# Fitting a minibinder to a winged helix-turn-helix regulator

How do you cover a greasy helical surface when charged residues sit right beside it? That is the problem on this winged helix-turn-helix transcriptional regulator from Anaerolineae, approached here with a 75-residue minibinder. Nothing is measured in a lab: the structures are predicted, and each effect is judged from the modelled interface.

Target: MTISCVEFCRALADDTRQRILQLLMDVDELSVSQIVAAFDVSQPTISHHLALLRQLDLVTSRKDGKQVYYALNRERVVACCGRLIARFDPSASRLPPEGDLLGEDTQRSHRQRRRAPDVRRNRPARERG

Starting binder: PSAREIIRRKVREMLPDLSDEEVEEIVDKYEGMILLILKFAYPGYSPEEIERELERLAEGFAEYFIEEFKEEEAQ

In silico complex, binder last:
């Protein structure tokens, strides 16, 4: 499930959540106790923020015995950030020429391409021929 | 102009009833959000490269944040 840009931005619009995401950026995972130790706020406050981030699938959790561990959902966070940047980047035409095979428009490829991917390959309508 | 100046200008334009203190709190929040987004998207960029992108993208991000949050900011 893809979260909206608005939901992602709301998740980032809090100092504590920003710092949790930064903390998880540099490690594979941390237990709730380890995360709490990095902050000067109560464990219920940290757990609340982690639950919000998990609900949006920006972090993942796993239970190992009585401990819960959190990790950054890096692919999702990076994808959300990329989508946001593309909305406001004046150079959005730098998108990969080939990476959007079934994108919104089929072709702009032949006018001015820095690299000319073969998006116009003539595949037979039938393979048996 | 700096990214903060760009963000501040947009906030004052779109939310003209805020106090100077409220404006600065929003500027701090938006700058932090944009920086984090850029660090995730461009992990190989230097601090100087991040700052350049921050300045380049600040106006669009600020306008977007204000439009999406305006009911909450205007309360």
């Amino acid at each position: 499930m893809t979260i909206s840009c608005v939901e992602f931005c709301r998740a980032l619009a809090d100092d504590t959540r920003q710092r949790i995401l930064q903390l998880l950026m540099d490690v594979d995972e941390l237990s709730v106790s380890q995360i709490v130790a990095a902050f000067d706020v109560s464990q219920p406050t940290i757990s609340h923020h982690l639950a919000l981030l998990r609900q949006l699938d920006l972090v993942t959790s796993r239970k190992d015995g009585k401990q819960v561990y959190y990790a950054l959902n890096r692919e999702r966070v990076v994808a959300c950030c990329g989508r946001l940047i593309a909305r406001f980047d004046p150079s959005a035409s730098r998108l990969p020429p080939e990476g959007d095979l079934l994108g919104e428009d089929t072709q702009r490829s032949h006018r001015q391409r820095r690299r000319a991917p073969d998006v116009r390959r003539n595949r037979p309508a039938r393979e048996r021929g | 102009p700096s990214a903060r100046e760009i963000i501040r200008r947009k906030v004052r334009e779109m939310l003209p009833d805020l106090s100077d203190e409220e404006v600065e709190e929003i500027v701090d929040k938006y700058e932090g959000m944009i920086l984090l987004i850029l660090k995730f998207a461009y992990p190989g960029y230097s601090p100087e490269e991040i700052e350049r992108e921050l300045e380049r993208l600040a106006e669009g991000f600020a306008e977007y944040f204000i439009e999406e949050f305006k009911e909450e900011e205007a309360q």

All mutations are in the binder. Each mutant is compared with the baseline, the best design so far.

## The central helices and their rim

With Met33Phe/Ile37Pro/Phe40Leu/Phe61Met, the modelled interface deteriorates sharply. The pose shifts and all four positions lose target partners: 33 loses Cys9, 37 loses Leu84 and Ile85, 40 loses Leu21, Leu72 and Cys81, and 61 loses Ile85. Proline may also distort helix 2, but no mutation can be singled out.

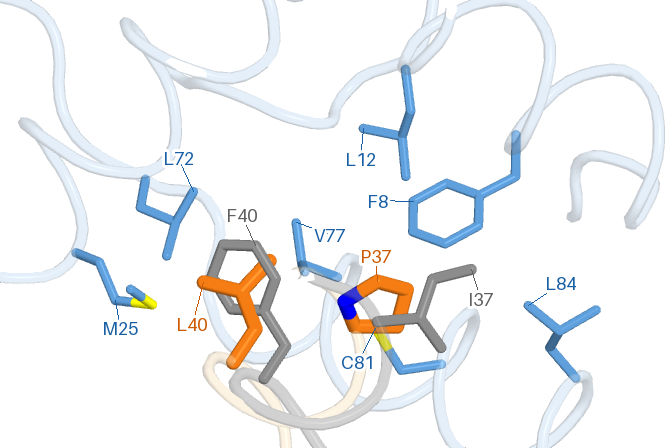
Phe40Leu and Ile37Pro near target Leu12, Met25, Val77 and Cys81, with old side chains gray, new ones orange and target residues blue. These views use one predicted model apiece and draw its polar contacts as dashes; some don't hold up in repeat predictions, and the text doesn't count them.

Glu68His is predicted to be harmless. The pose shifts and a backbone hydrogen bond to target Arg10 goes, but histidine still rests against target Val6. The acid seems dispensable, and the baseline stays.

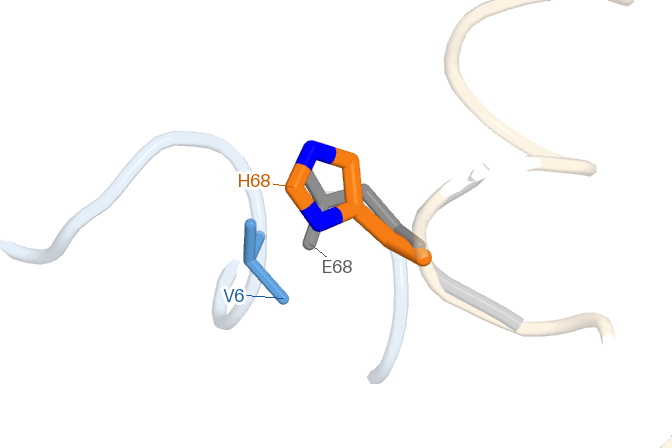
Glu68His beside target Val6, with the old binder overlaid on the new pose.

Leu36Phe/Tyr42Val/Arg56Asn/Tyr64Met scores far below the baseline. Phe36 trades the target's Gln18 and Gln22 for hydrophobic partners, while Val42 hardly reaches target Ile85. Asn56 replaces a salt bridge to target Asp89 with a hydrogen bond, and Met64 loses target Arg87 and tyrosine's hydrogen bond to the target Val6 backbone. The shifted pose brings new contacts that apparently cannot compensate.

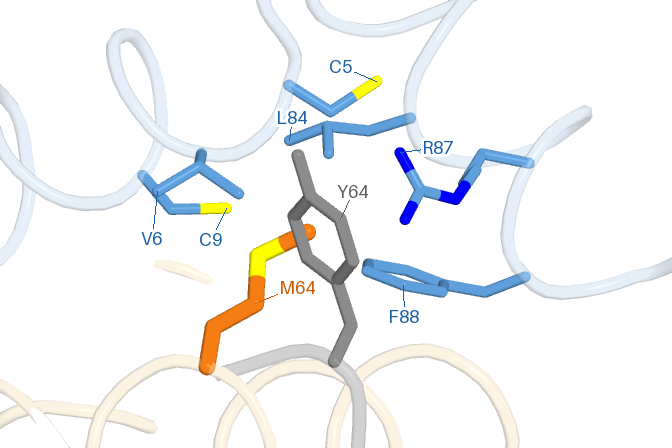
Tyr64Met among target Val6, Cys9, Arg87 and Phe88.

Glu72Ala leaves the modelled interface essentially unchanged and is not kept. Alanine gives up a salt bridge to target Arg10 and makes no steady contact, suggesting that this ion pair contributes little.

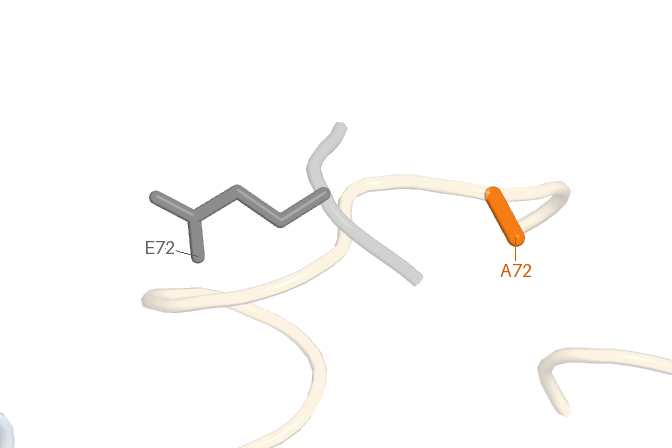
Glu72Ala, with the old binder overlaid on the new pose and no target residue close enough to draw.

Met33Leu/Gly60Glu/Phe69Lys is predicted to bind much worse. No reliable pose emerges, so only the old contacts offer clues. Met33 and Phe69 both cover target Cys9 and Ala13, and Gly60 grazes target Phe88. Two new charges near these nonpolar residues could be costly.

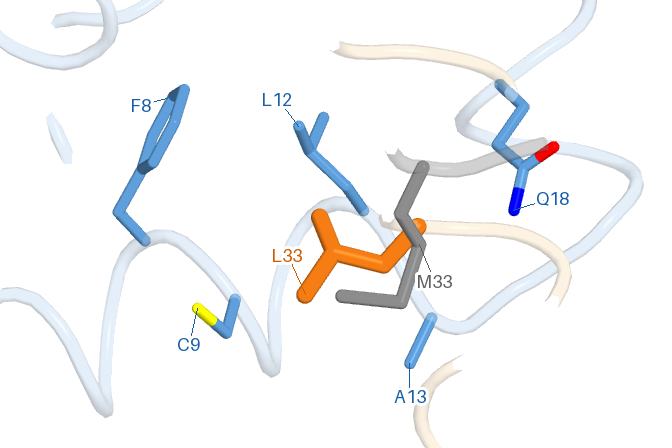
Met33Leu near target Cys9, Leu12 and Ala13.

Met33Val/Ile37Arg/Phe40Tyr also scores far lower. The model cannot place it confidently. Ile37 normally sits among target Leu12, Cys81, Leu84 and Ile85, where arginine's charge would have no obvious partner. Shortening residue 33 and adding a hydroxyl at 40 may also matter.

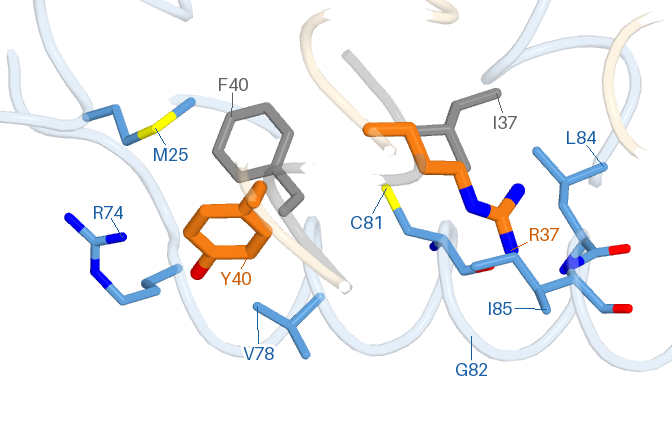
Phe40Tyr and Ile37Arg overlaid on the baseline pose, near target Met25, Cys81, Leu84 and Ile85.

The modelled interface deteriorates severely with Ile7Phe/Ile37Leu/Tyr42Phe/Arg56Glu. Again the pose is uncertain. Ile7 has no steady target contact in the baseline, while Ile37 and Tyr42 both meet target Ile85. Glu56 would put an acid opposite target Asp89, though repulsion is only one possible cause.

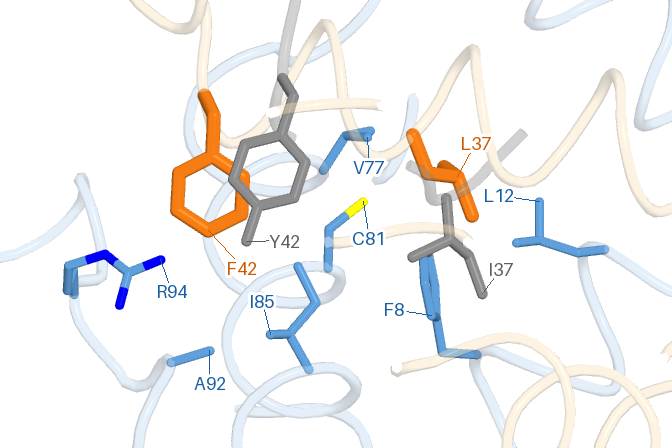
Ile37Leu and Tyr42Phe near target Leu12, Cys81 and Ile85.

## Helix 3 along the target surface

Glu25Arg/Glu68His/Phe69Leu is predicted to bind better and becomes the baseline. Residue 25 makes no steady contact before or after, His68 stays on target Val6, and Leu69 keeps target Arg10 while losing Cys9 and Ala13. These contacts do not explain the gain. Glu68His is neutral alone, which points to the other mutations or the combination.

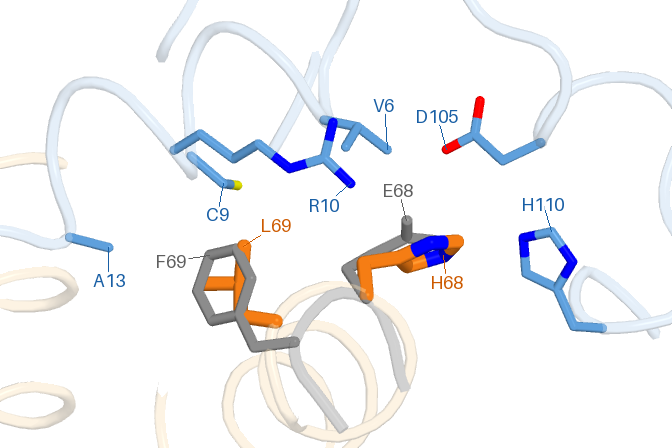
Glu68His and Phe69Leu near target Val6, Cys9, Arg10 and Ala13, with the old binder overlaid on the new pose.

Arg56Gln/Leu57Phe/Leu69Lys falls far below this baseline. Phe57 packs more fully against target Ile85, Phe88 and Asp89, but Gln56 loses the salt bridge and Lys69 leaves target Arg10. In the shifted pose, binder Phe61 slips off target Leu84 and Ile85. Extra bulk at 57 may be displacing it.

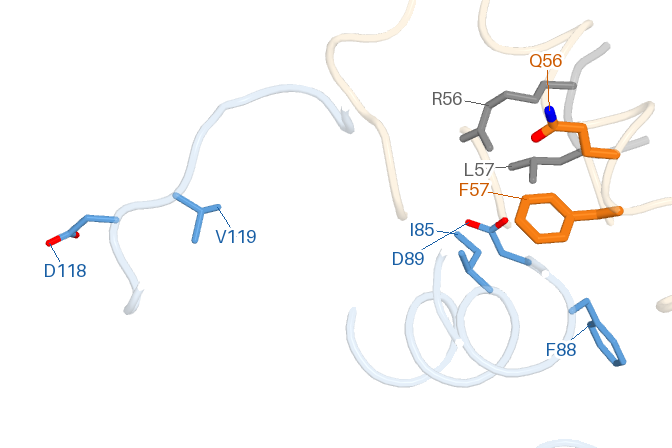
Leu57Phe and Arg56Gln beside target Ile85, Phe88 and Asp89.

Phe61Leu/Phe65Asp/Glu67Asp/Glu72Arg is predicted to be very harmful. There is no trustworthy pose to inspect. The mutant removes the rings covering target Cys9, Leu84, Ile85 and Phe88, and puts a positive charge where Glu72 pairs with target Arg10. Residue 67 has no steady contact to lose.

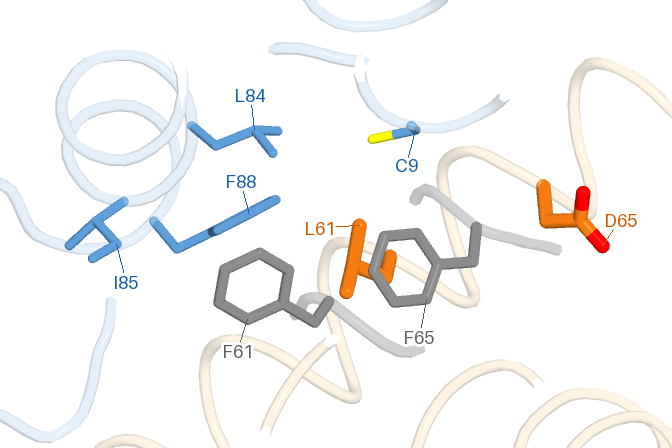
Phe61Leu and Phe65Asp overlaid on the baseline pose, near target Cys9, Leu84, Ile85 and Phe88.

For Lys39Arg/Phe61Tyr/Tyr64Thr/Phe65Ser, the modelled interface deteriorates greatly. Arg39 keeps target Met25, but Tyr61 and Thr64 each retain only target Phe88, and Ser65 just brushes target Cys9. Smaller or more polar side chains probably cover this hydrophobic stretch poorly.

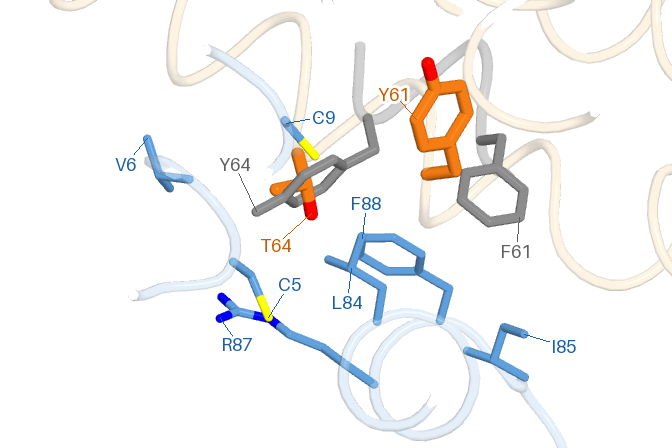
Tyr64Thr and Phe61Tyr near target Cys9, Leu84, Ile85 and Phe88.

## Helix 2 and the following loop

Lys29Ile improves the modelled interface and joins the baseline. Lysine packs only against target Ala13, whereas isoleucine also meets Asp14 and Asp15, and gains a backbone hydrogen bond to Gln18. Even with target acids nearby, a compact hydrophobic group seems to fit better than a flexible cation.

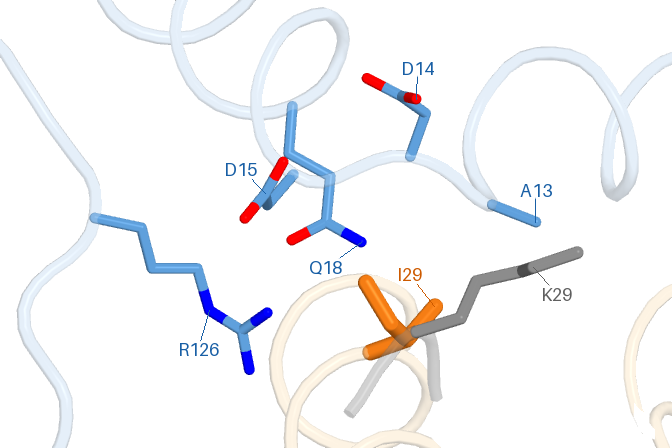
Lys29Ile beside target Ala13, Asp14, Asp15 and Gln18.

Pro43Ser scores far below the new baseline. Neither residue touches the target steadily. Binder Ile29 loses target Asp14, while binder Tyr42 and Tyr45 gain target Leu95 and Pro96, which hardly explains the drop. Proline may hold the loop between helices 2 and 3 in shape.

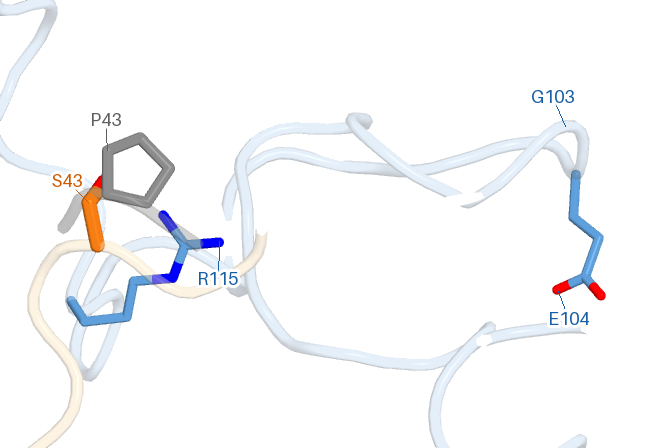
Pro43Ser with target Gly103, Glu104 and Arg115.

## The interface edges and helix 1

Ile26His/Lys70Asp/Glu72Leu/Glu73Phe is predicted to be helpful, and all four mutations carry forward. The pose shifts, and three previously unengaged positions reach the target's C-terminal tail: His26 meets Val119, Asp70 skims Arg115 and Pro117, and Phe73 lies against Pro117, Val119 and Ala13. Leu72 exchanges its predecessor's salt bridge for packing on target Cys9 while still touching Arg10. Broader nonpolar coverage is a plausible reason, though the credit cannot be divided.

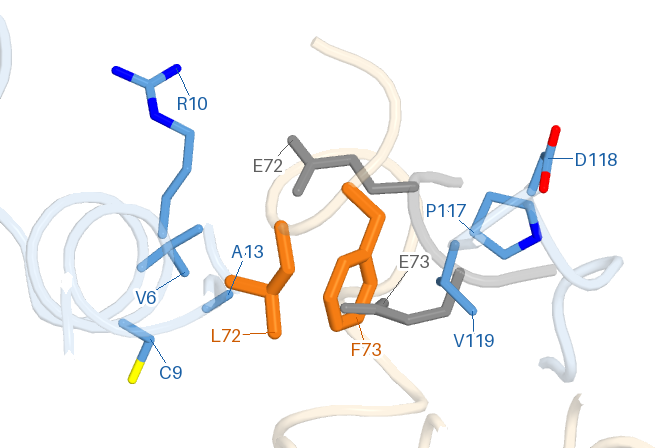
Glu72Leu and Glu73Phe near target Cys9, Arg10, Ala13, Pro117 and Val119, with the old binder overlaid on the new pose.

Arg56Lys scores level with the baseline and is not adopted. Lysine preserves the salt bridge to target Asp89, so either cation appears to serve.

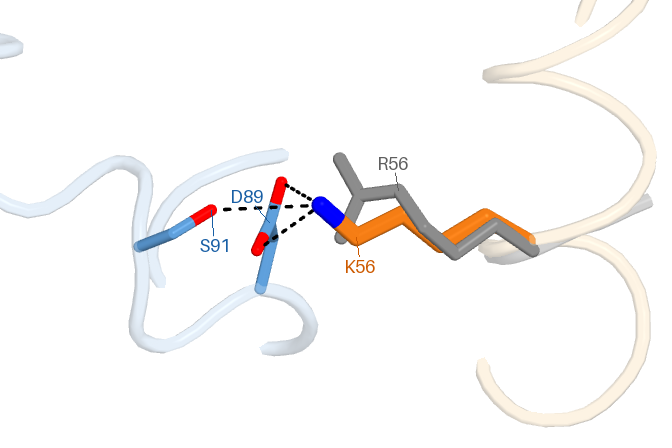
Arg56Lys beside target Asp89 and Ser91.

Glu13Pro makes no appreciable difference to the prediction, and the baseline stands. This helix 1 position has no steady target contact either way. An unchanged interface does not establish that proline is safe for the fold.

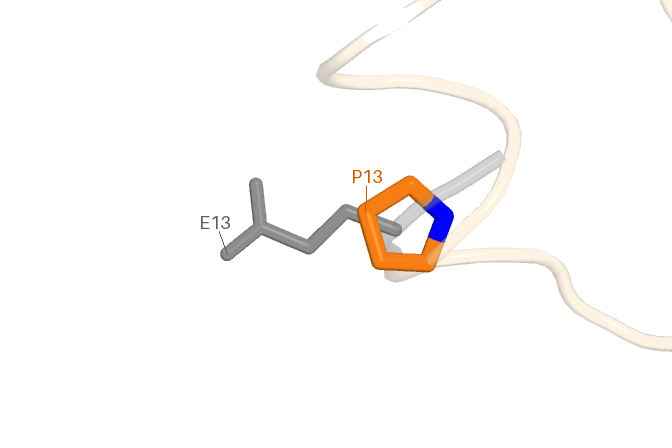
Glu13Pro, with the old binder overlaid on the new pose and no target residue within drawing range.

## What this target wants

The best design carries Glu25Arg/Ile26His/Lys29Ile/Glu68His/Phe69Leu/Lys70Asp/Glu72Leu/Glu73Phe. Its modelled interface is confident and scores far above the start.

Final binder: PSAREIIRRKVREMLPDLSDEEVERHVDIYEGMILLILKFAYPGYSPEEIERELERLAEGFAEYFIEHLDELFAQ

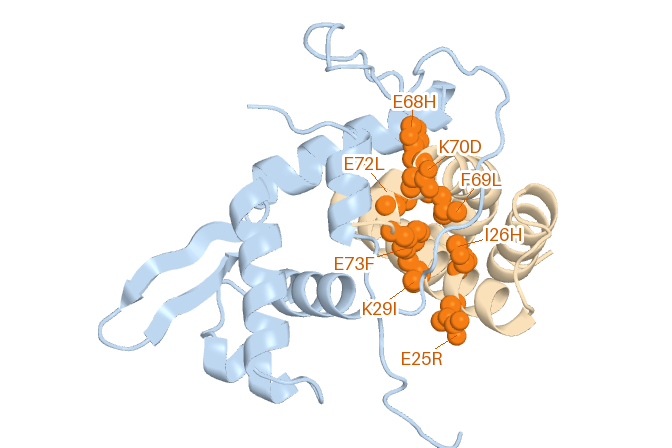
The final complex, with the target pale blue, the binder pale orange and side chains that differ from the start as orange spheres.

The predictions favor keeping the hydrophobic core. Binder Met33, Ile37 and Phe40 cover the target from Cys9 and Leu12 across to Met25, Val77 and Cys81, while aromatic Phe61, Tyr64 and Phe65 cover target Cys9, Leu84, Ile85 and Phe88. These positions change only in groups, so their individual requirements remain uncertain.

Around that core, the predictions favor isoleucine at binder position 29, proline at 43, and arginine or lysine at 56 opposite target Asp89. Hydrophobic residues at 69, 72 and 73 appear to suit the edge, where the salt bridge to target Arg10 is expendable. Contacts with the target's probably flexible tail deserve more caution.

The modelled results argue against putting charge or proline into the core, shrinking its aromatic residues, or replacing the loop proline just because it makes no steady contact with the target.